# Substitutions in a minibinder against the flavin reductase RutF

The target is the NADH-FMN oxidoreductase RutF from Bauldia, of the flavin reductase (DIM6/NTAB) family.

Target sequence: MGVMSTALAAVDLDDMPHDFRLAMRNLAAGVSIVTTGEGRGRAGLTATSVNSLSIDPPCLLVCIGRASGTLAALQKNRSFGVSVLDAGQQAIAERFAGNGGQHGAARFNGFDWTTGVTGAPLAEGALSAFDCTLETLVEWHSHAIVVGRVRSVHTNEGAAPLTYWRGGYGSFDPQAG

Starting binder sequence: SVLDEEEIEIFLDVLKEIVPEDVFPYIRRAVKRRKNMSVDELIDYGTRDFHVDFSEEDIERIKELIEEKR

Here is the predicted structure of the unmutated complex.
Amino acid sequence: MGVMSTALAAVDLDDMPHDFRLAMRNLAAGVSIVTTGEGRGRAGLTATSVNSLSIDPPCLLVCIGRASGTLAALQKNRSFGVSVLDAGQQAIAERFAGNGGQHGAARFNGFDWTTGVTGAPLAEGALSAFDCTLETLVEWHSHAIVVGRVRSVHTNEGAAPLTYWRGGYGSFDPQAG
Amino acid sequence: SVLDEEEIEIFLDVLKEIVPEDVFPYIRRAVKRRKNMSVDELIDYGTRDFHVDFSEEDIERIKELIEEKR
């Protein structure tokens, strides 16, 4: 074990990004899509980082990678939608996560959309859809914190939330006892 | 199969063309820390962790360049 005094490296940041990522996989999350633009200028991505931020005024946040074309479009448009997906909407989540290599408006094909008052696309059948204007954006290392001011909301009773845990999609069963 | 160091650099060379210049160093550092990754696993990592927009053409190019090196 000739290298174990570098086990002091347990406080060393060399493995911390890996350990952090692995630990974050235990945080079960609801699945949403973030969408922006109109017509052929539409873009969007799947996110598990959506959070309520303020109730009055109503604001939410989402963390988006700065390599994303969706982030660039969102900044240009200054509006975006957040659609909280129903358990039956896994196909949308997979498409917007990059499965199949489609980008921009192509991601929207084969699904049904409405348009918010801000112009943002919202997924039909989502449990909740938030129609937002961009309030602020903070770049932070590889990502940006995107803050949205919610201008309208739409809800559907739906069946169950689409969830994500340890790389897998699932749903919530409130009857667990 | 698991990529060697030269194959990882091929992946990173293509990635550099796809992502913003000031974002690339974050992704490069993250990729270099990963061990025992296939090309498909690295593509998934870039997509899910960093929201990189890999097209089908990007993916094919990466795989072709790696195959040519072999």

All structures here are predicted, and every binding outcome is inferred from them rather than measured.

## Round 1: Tyr26Leu

Carrying Tyr26Leu, the binder forms a weaker predicted interaction than its parent, the starting design. On the binder's second helix, Tyr26 rests against the target's His141 and Ser142. Leucine reaches both, but may fit this loop less well than a flat ring. Binder Arg33 also loses its hydrogen bond to the backbone of target Asp14. Tyr26 stays.

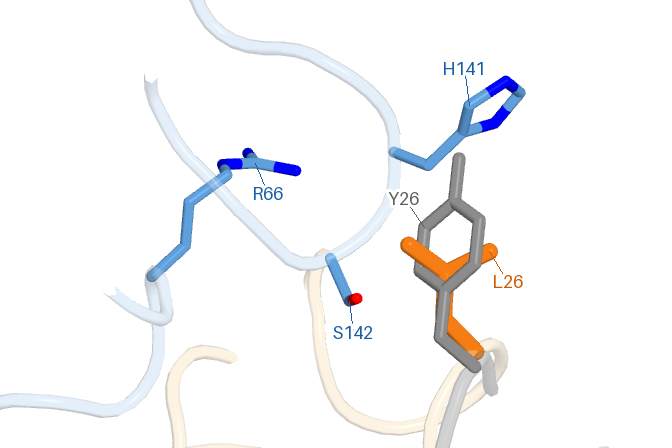
Tyr26Leu near target Arg66, His141 and Ser142, with the old side chain gray, the new one orange and target residues blue. Dashes in these pictures mark polar contacts in a single prediction; the discussion ignores those that don't recur across predictions.

## Round 2: Asp22Glu and Arg33Ala

With Asp22Glu and Arg33Ala included, the binder is expected to track the parent closely. At binder loop position 22, glutamate preserves the salt bridge to target Arg66. On the second helix, alanine gives up Arg33's salt bridge and hydrogen bond to target Asp14 and only grazes Pro17 and His18. The Asp14 contacts may therefore be dispensable. Neither substitution is kept.

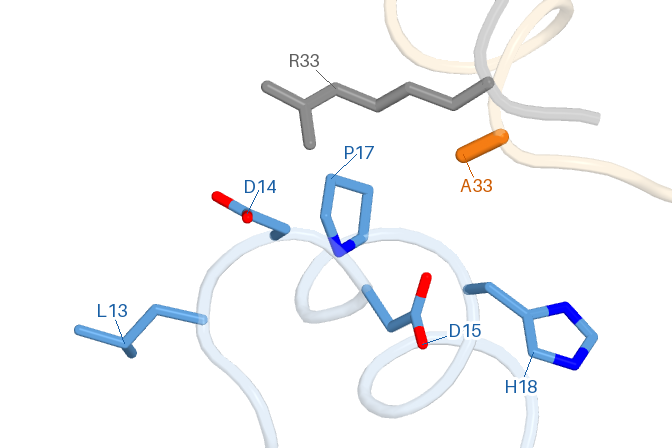
Arg33Ala beside target Asp14, Pro17 and His18.

## Round 3: Arg34Glu

The Arg34Glu variant is predicted to bind the target better. Arg34, in a binder loop, holds a positive charge close to target Arg21. Glutamate turns that likely repulsion into a salt bridge, and also lies against target His18 and hydrogen-bonds to it. Binder Asp49 loses its own contacts with Arg21, but the exchange appears worthwhile. This variant becomes the parent.

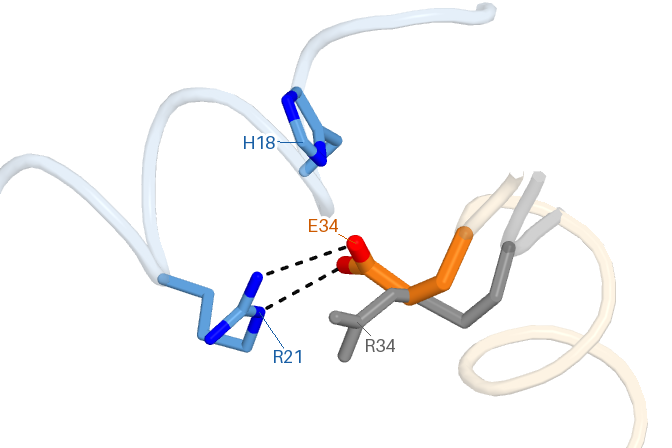
Arg34Glu with target His18 and Arg21.

## Round 4: Val23Ile and Ile27Val

Val23Ile and Ile27Val together render the binder less potent in the prediction. Both sit on its second helix. Position 23 touches target Arg66 with either side chain, while shortening Ile27 removes a marginal contact with target Ala67. These small differences do not clearly explain the loss or assign it to either substitution. Both are dropped.

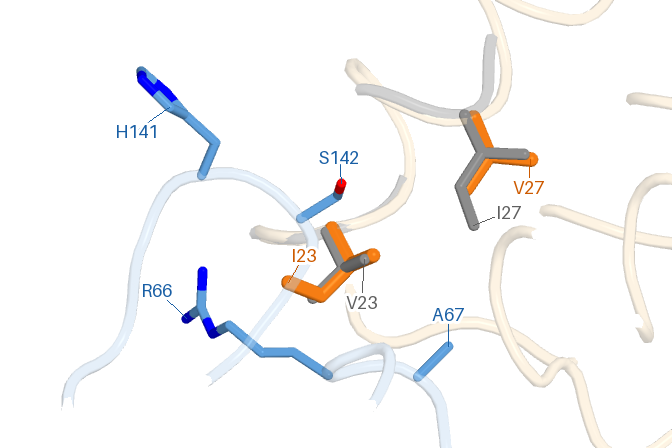
Val23Ile and Ile27Val near target Arg66, Ala67, His141 and Ser142.

## Round 5: Tyr45Pro

Judged against the parent, Tyr45Pro confers greatly diminished predicted binding. Tyr45, on the binder's third helix, leans on target Arg21, whereas the variant cannot be placed reliably on the target. Proline removes the aromatic ring and lacks the amide hydrogen needed for helical hydrogen bonding, so it may distort this part of the binder. The parent is retained.

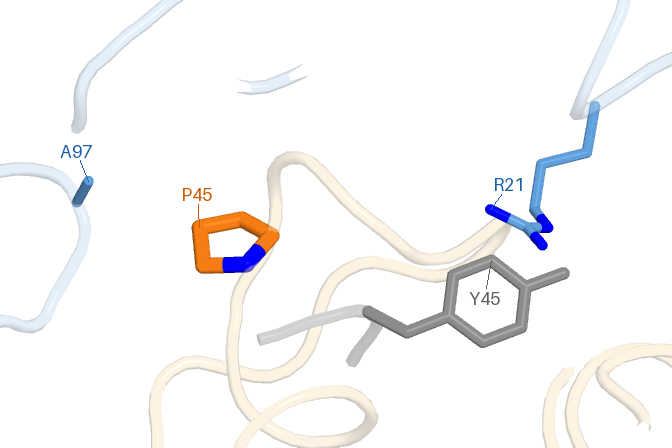
Tyr45Pro laid onto the parent's pose, near target Arg21 and Ala97.

## Round 6: Tyr26Leu and Ser55Tyr

The pairing of Tyr26Leu and Ser55Tyr seems neutral for modelled binding. Leucine again contacts target His141 and Ser142. In a binder loop, Ser55 only skims target Gly101 and His103, while the larger tyrosine settles against His103. This could offset the cost of leucine seen in round 1, although the parent has since changed and Ser55Tyr is not tested alone. Neither is adopted.

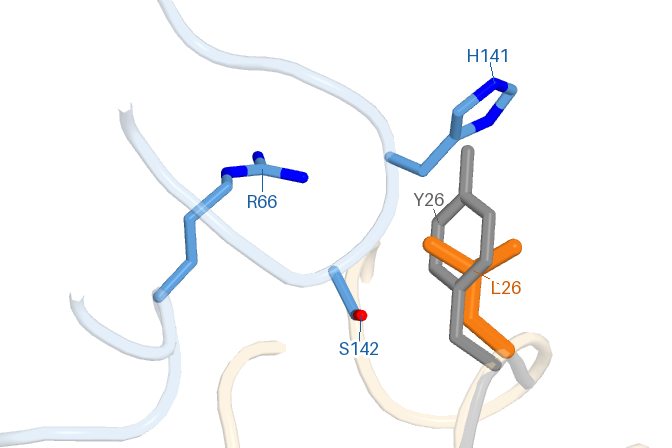
Tyr26Leu alongside target Arg66, His141 and Ser142.

## Round 7: Glu34Lys

Carrying Glu34Lys, the binder forms a far weaker computed interaction than the parent. Lysine forfeits glutamate's contacts with target His18 and its salt bridge to Arg21, and puts positive charge beside that arginine again. Binder Asp49 regains its bridge to Arg21 and binder Tyr26 gains a hydrogen bond to target His141, but these evidently do not compensate. Glu34 stays.

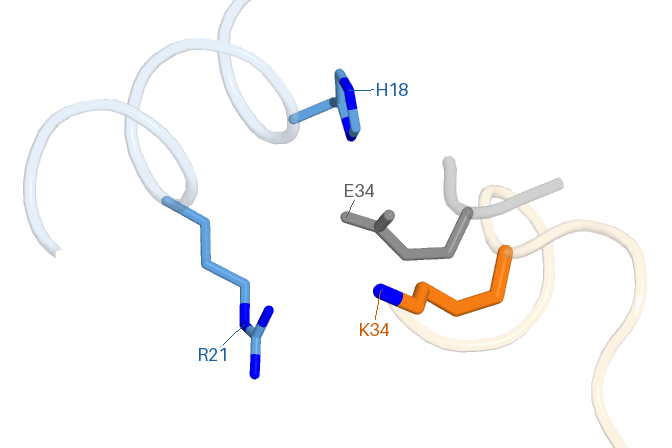
Glu34Lys with target His18 and Arg21.

## Round 8: Tyr26Val

With Tyr26Val included, the binder is expected to underperform the parent. Tyrosine spans target His141 and Ser142, but the short, branched valine reaches only Ser142. The reduced coverage is a plausible cause, and valine is also a relatively poor helix former. The substitution is discarded.

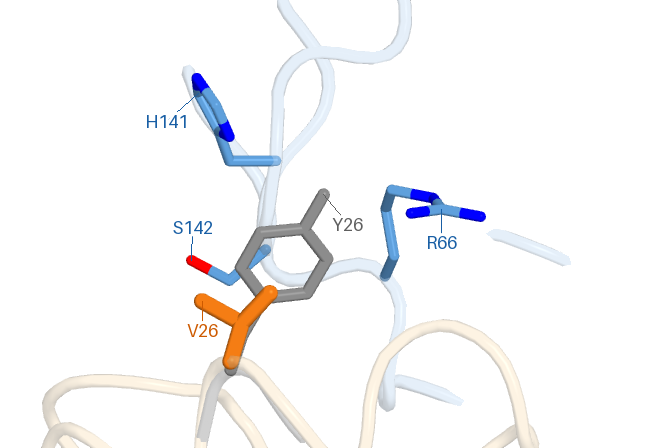
Tyr26Val near target Arg66, His141 and Ser142.

## Round 9: Met37Pro and Thr47Ser

The variant with Met37Pro and Thr47Ser is predicted to bind about as well as the parent. Proline removes the light touch of binder Met37 on target Arg21, while binder Asp49 recovers its salt bridge there. On the third helix, Thr47 brushes target Ala97 and Gly98, and serine brushes only Ala97. Proline may be tolerated because position 37, unlike 45, lies in a loop. The parent is unchanged.

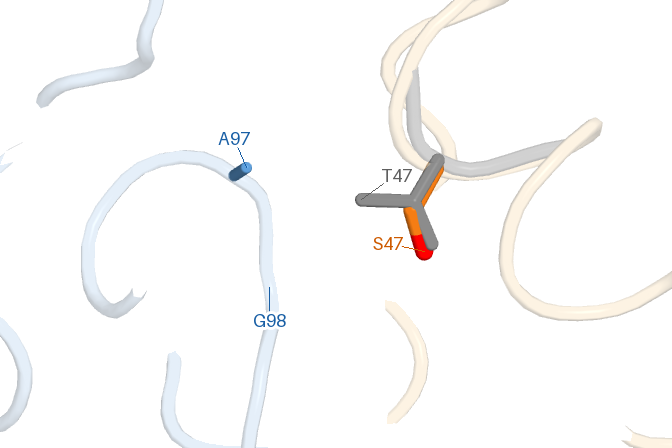
Thr47Ser beside target Ala97 and Gly98.

## Round 10: Arg48Lys and Phe50Glu

Arg48Lys and Phe50Glu render the binder far less potent in the model. On the parent's third helix, Arg48 hydrogen-bonds to target Tyr164 and Tyr169 and lies against the former, while Phe50 covers target Ser142. The variant has no dependable placement, so its contacts are unknown. Lysine may fail to reproduce arginine's spread of hydrogen bonds, and glutamate puts charge where a hydrophobic ring sat. Either could be responsible, and both are dropped.

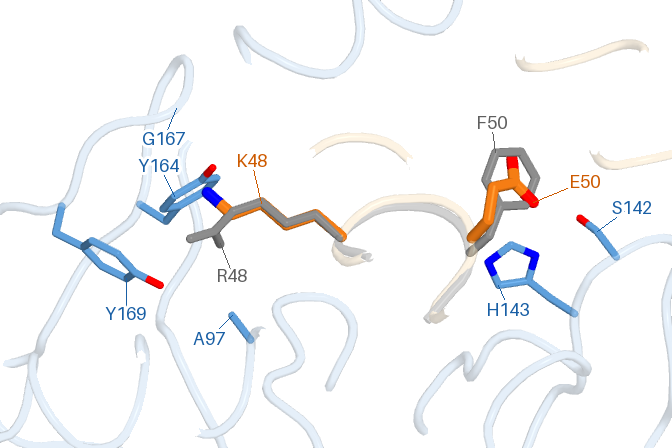
Arg48Lys and Phe50Glu laid onto the parent's pose, near target Ser142, His143, Tyr164 and Tyr169.

## Round 11: Arg33Ala and Glu60Lys

Judged against the parent, Arg33Ala with Glu60Lys confers improved predicted binding. Alanine sheds arginine's contacts with target Asp14 but still sits against Pro17, a suitable partner for a small nonpolar group. Binder Phe50 gains contact with target His143. Position 60, on the fourth helix, has no persistent target contact before or after, though its charge reversal could act indirectly. Neither substitution can be credited alone, and both enter the new parent.

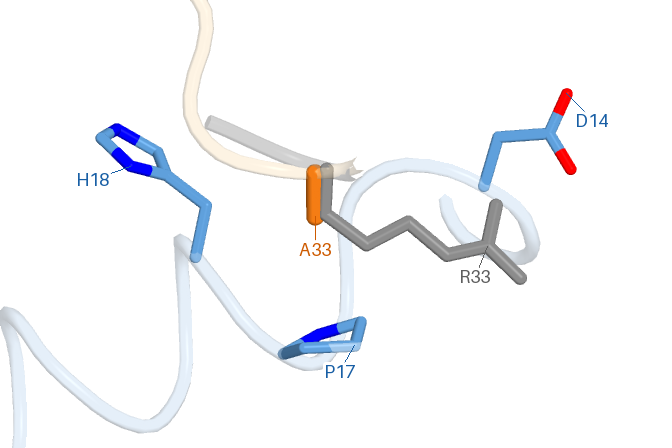
Arg33Ala with target Asp14, Pro17 and His18.

## Round 12: Asp22Glu

On its own, Asp22Glu seems neutral for computed binding. Binder Asp22 forms a salt bridge with target Arg66, whereas the longer glutamate here makes only glancing contact. This suggests that the bridge contributes little, or that a nearby negative charge is enough. Asp22 stays.

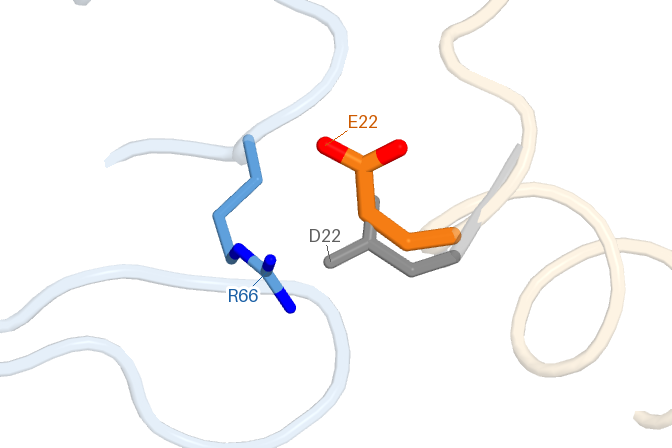
Asp22Glu beside target Arg66.

## Round 13: His51Asn

Carrying His51Asn, the binder forms a predicted interaction about equal to the parent's. His51, in a binder loop, nestles among target Leu45, Ile64, Gly65 and Ser68 and hydrogen-bonds to the Gly65 backbone. Asparagine keeps all of this except the Ile64 contact, so a smaller polar group appears adequate. Binder Ser55 loses its backbone hydrogen bond to target His103. The substitution is not carried forward.

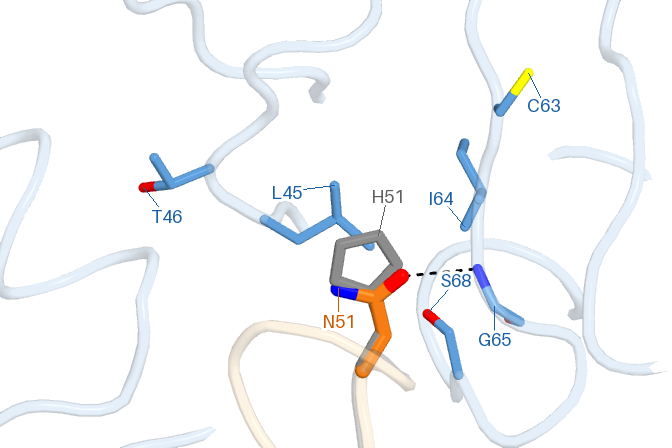
His51Asn among target Leu45, Ile64, Gly65 and Ser68.

## Round 14: Ala33Arg and Glu34Arg

With Ala33Arg and Glu34Arg included, the binder is expected to fall far short of the parent. Arg33 keeps the contact with target Pro17 and regains the hydrogen bond to Asp14. Arg34 trades glutamate's hold on target His18 and Arg21 for like charges in close proximity. Binder Asp49 bridges to Arg21 again, but binder Arg48 and Phe50 lose some of their contacts. Rounds 3 and 7 point to position 34 as a likely major cause. Both reversions are rejected.

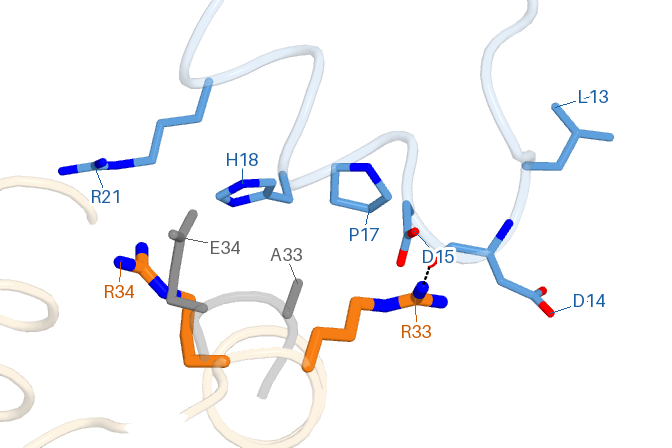
Ala33Arg and Glu34Arg near target Asp14, Pro17, His18 and Arg21.

## Round 15: Tyr26His and Asp53Tyr

The variant with Tyr26His and Asp53Tyr is predicted to bind worse. Histidine preserves the contacts with target His141 and Ser142. At binder loop position 53, tyrosine still touches target His103 but lacks aspartate's hydrogen bond to the Gly69 backbone. Binder Phe54 and Ser55 lose their backbone hydrogen bonds to His103, and binder Glu34 fits less closely against target Arg21. The bulky ring may displace the binder loop, although His26 could share the blame. Neither is kept.

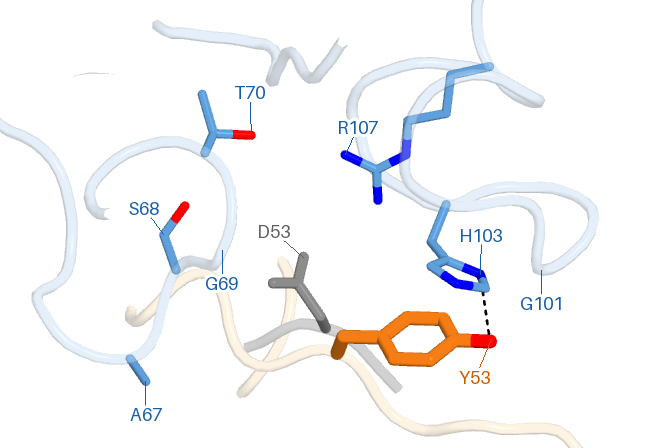
Asp53Tyr near target Gly69, His103 and Arg107.

## Round 16: Ala30Leu

Ala30Leu renders the binder less potent in the prediction. On the second helix, Ala30 scarcely reaches target Pro17, while leucine makes full contact. Meanwhile, binder Ser55 loses its backbone hydrogen bond to target His103. That bond also disappears without evident cost in round 13, so the contacts leave this result unexplained. Ala30 stays.

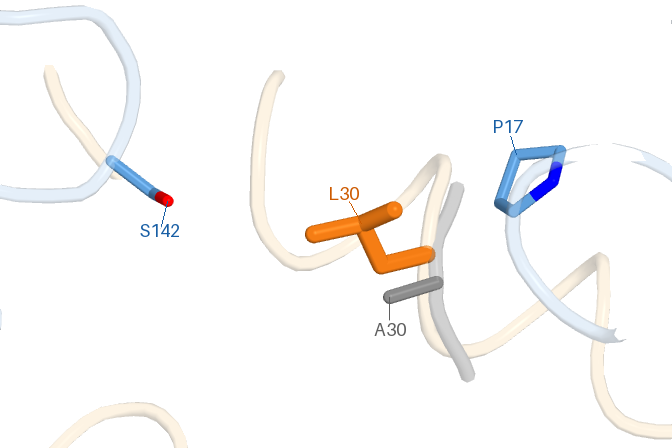
Ala30Leu with target Pro17 and Ser142.

## Round 17: Tyr26Glu

Tyr26Glu seems to hurt modelled binding. Glutamate maintains contact with target His141 and Ser142 and adds a hydrogen bond to the Ser142 backbone, and binder Val23 now touches Ser142 too. The added contacts do not account for a loss. Taken with the leucine and valine results, it suggests that tyrosine's broad ring suits this site. The parent is retained.

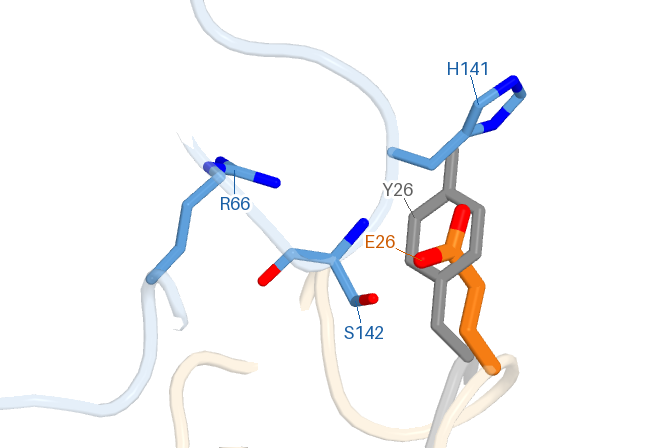
Tyr26Glu near target Arg66, His141 and Ser142.

## The resulting design

The best design overall comes from round 11 and carries Arg33Ala, Arg34Glu and Glu60Lys. It is predicted to bind far better than the starting design, with a confidently modelled interface.

Final binder sequence: SVLDEEEIEIFLDVLKEIVPEDVFPYIRRAVKAEKNMSVDELIDYGTRDFHVDFSEEDIKRIKELIEEKR

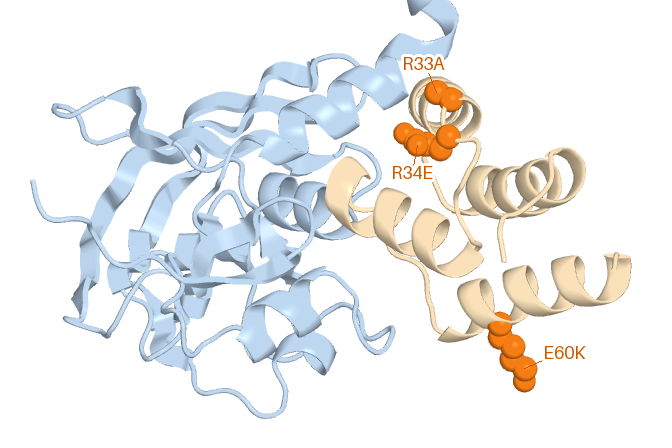
The whole final complex, with the target pale blue, the binder pale orange and side chains that differ from the start as orange spheres.

## What this target wants from a binder

The predictions most clearly favor glutamate at binder position 34, facing target His18 and Arg21. They also favor Tyr26 against target His141 and Ser142, where leucine, valine and glutamate each do worse as single substitutions. Ala33 and Lys60 are favored as a pair.

On the third helix, the predictions support keeping Tyr45 against target Arg21, Arg48 at target Tyr164 and Tyr169, and Phe50 against target Ser142 and His143, although the evidence is one proline variant and one double substitution. In the following binder loop, histidine or asparagine at 51 can bond to the target's Gly65 backbone, Asp53 bonds to that of Gly69, and the backbone at 54 and 55 engages target His103. Either acidic residue serves at binder position 22, near target Arg66.

The predictions most strongly disfavor positive charge at binder position 34, proline at 45, and Arg48Lys combined with Phe50Glu. Leucine at 30, Val23Ile with Ile27Val, and Tyr26His with Asp53Tyr are also disfavored. As Ala30Leu and Tyr26Glu show, an added contact does not by itself improve predicted binding.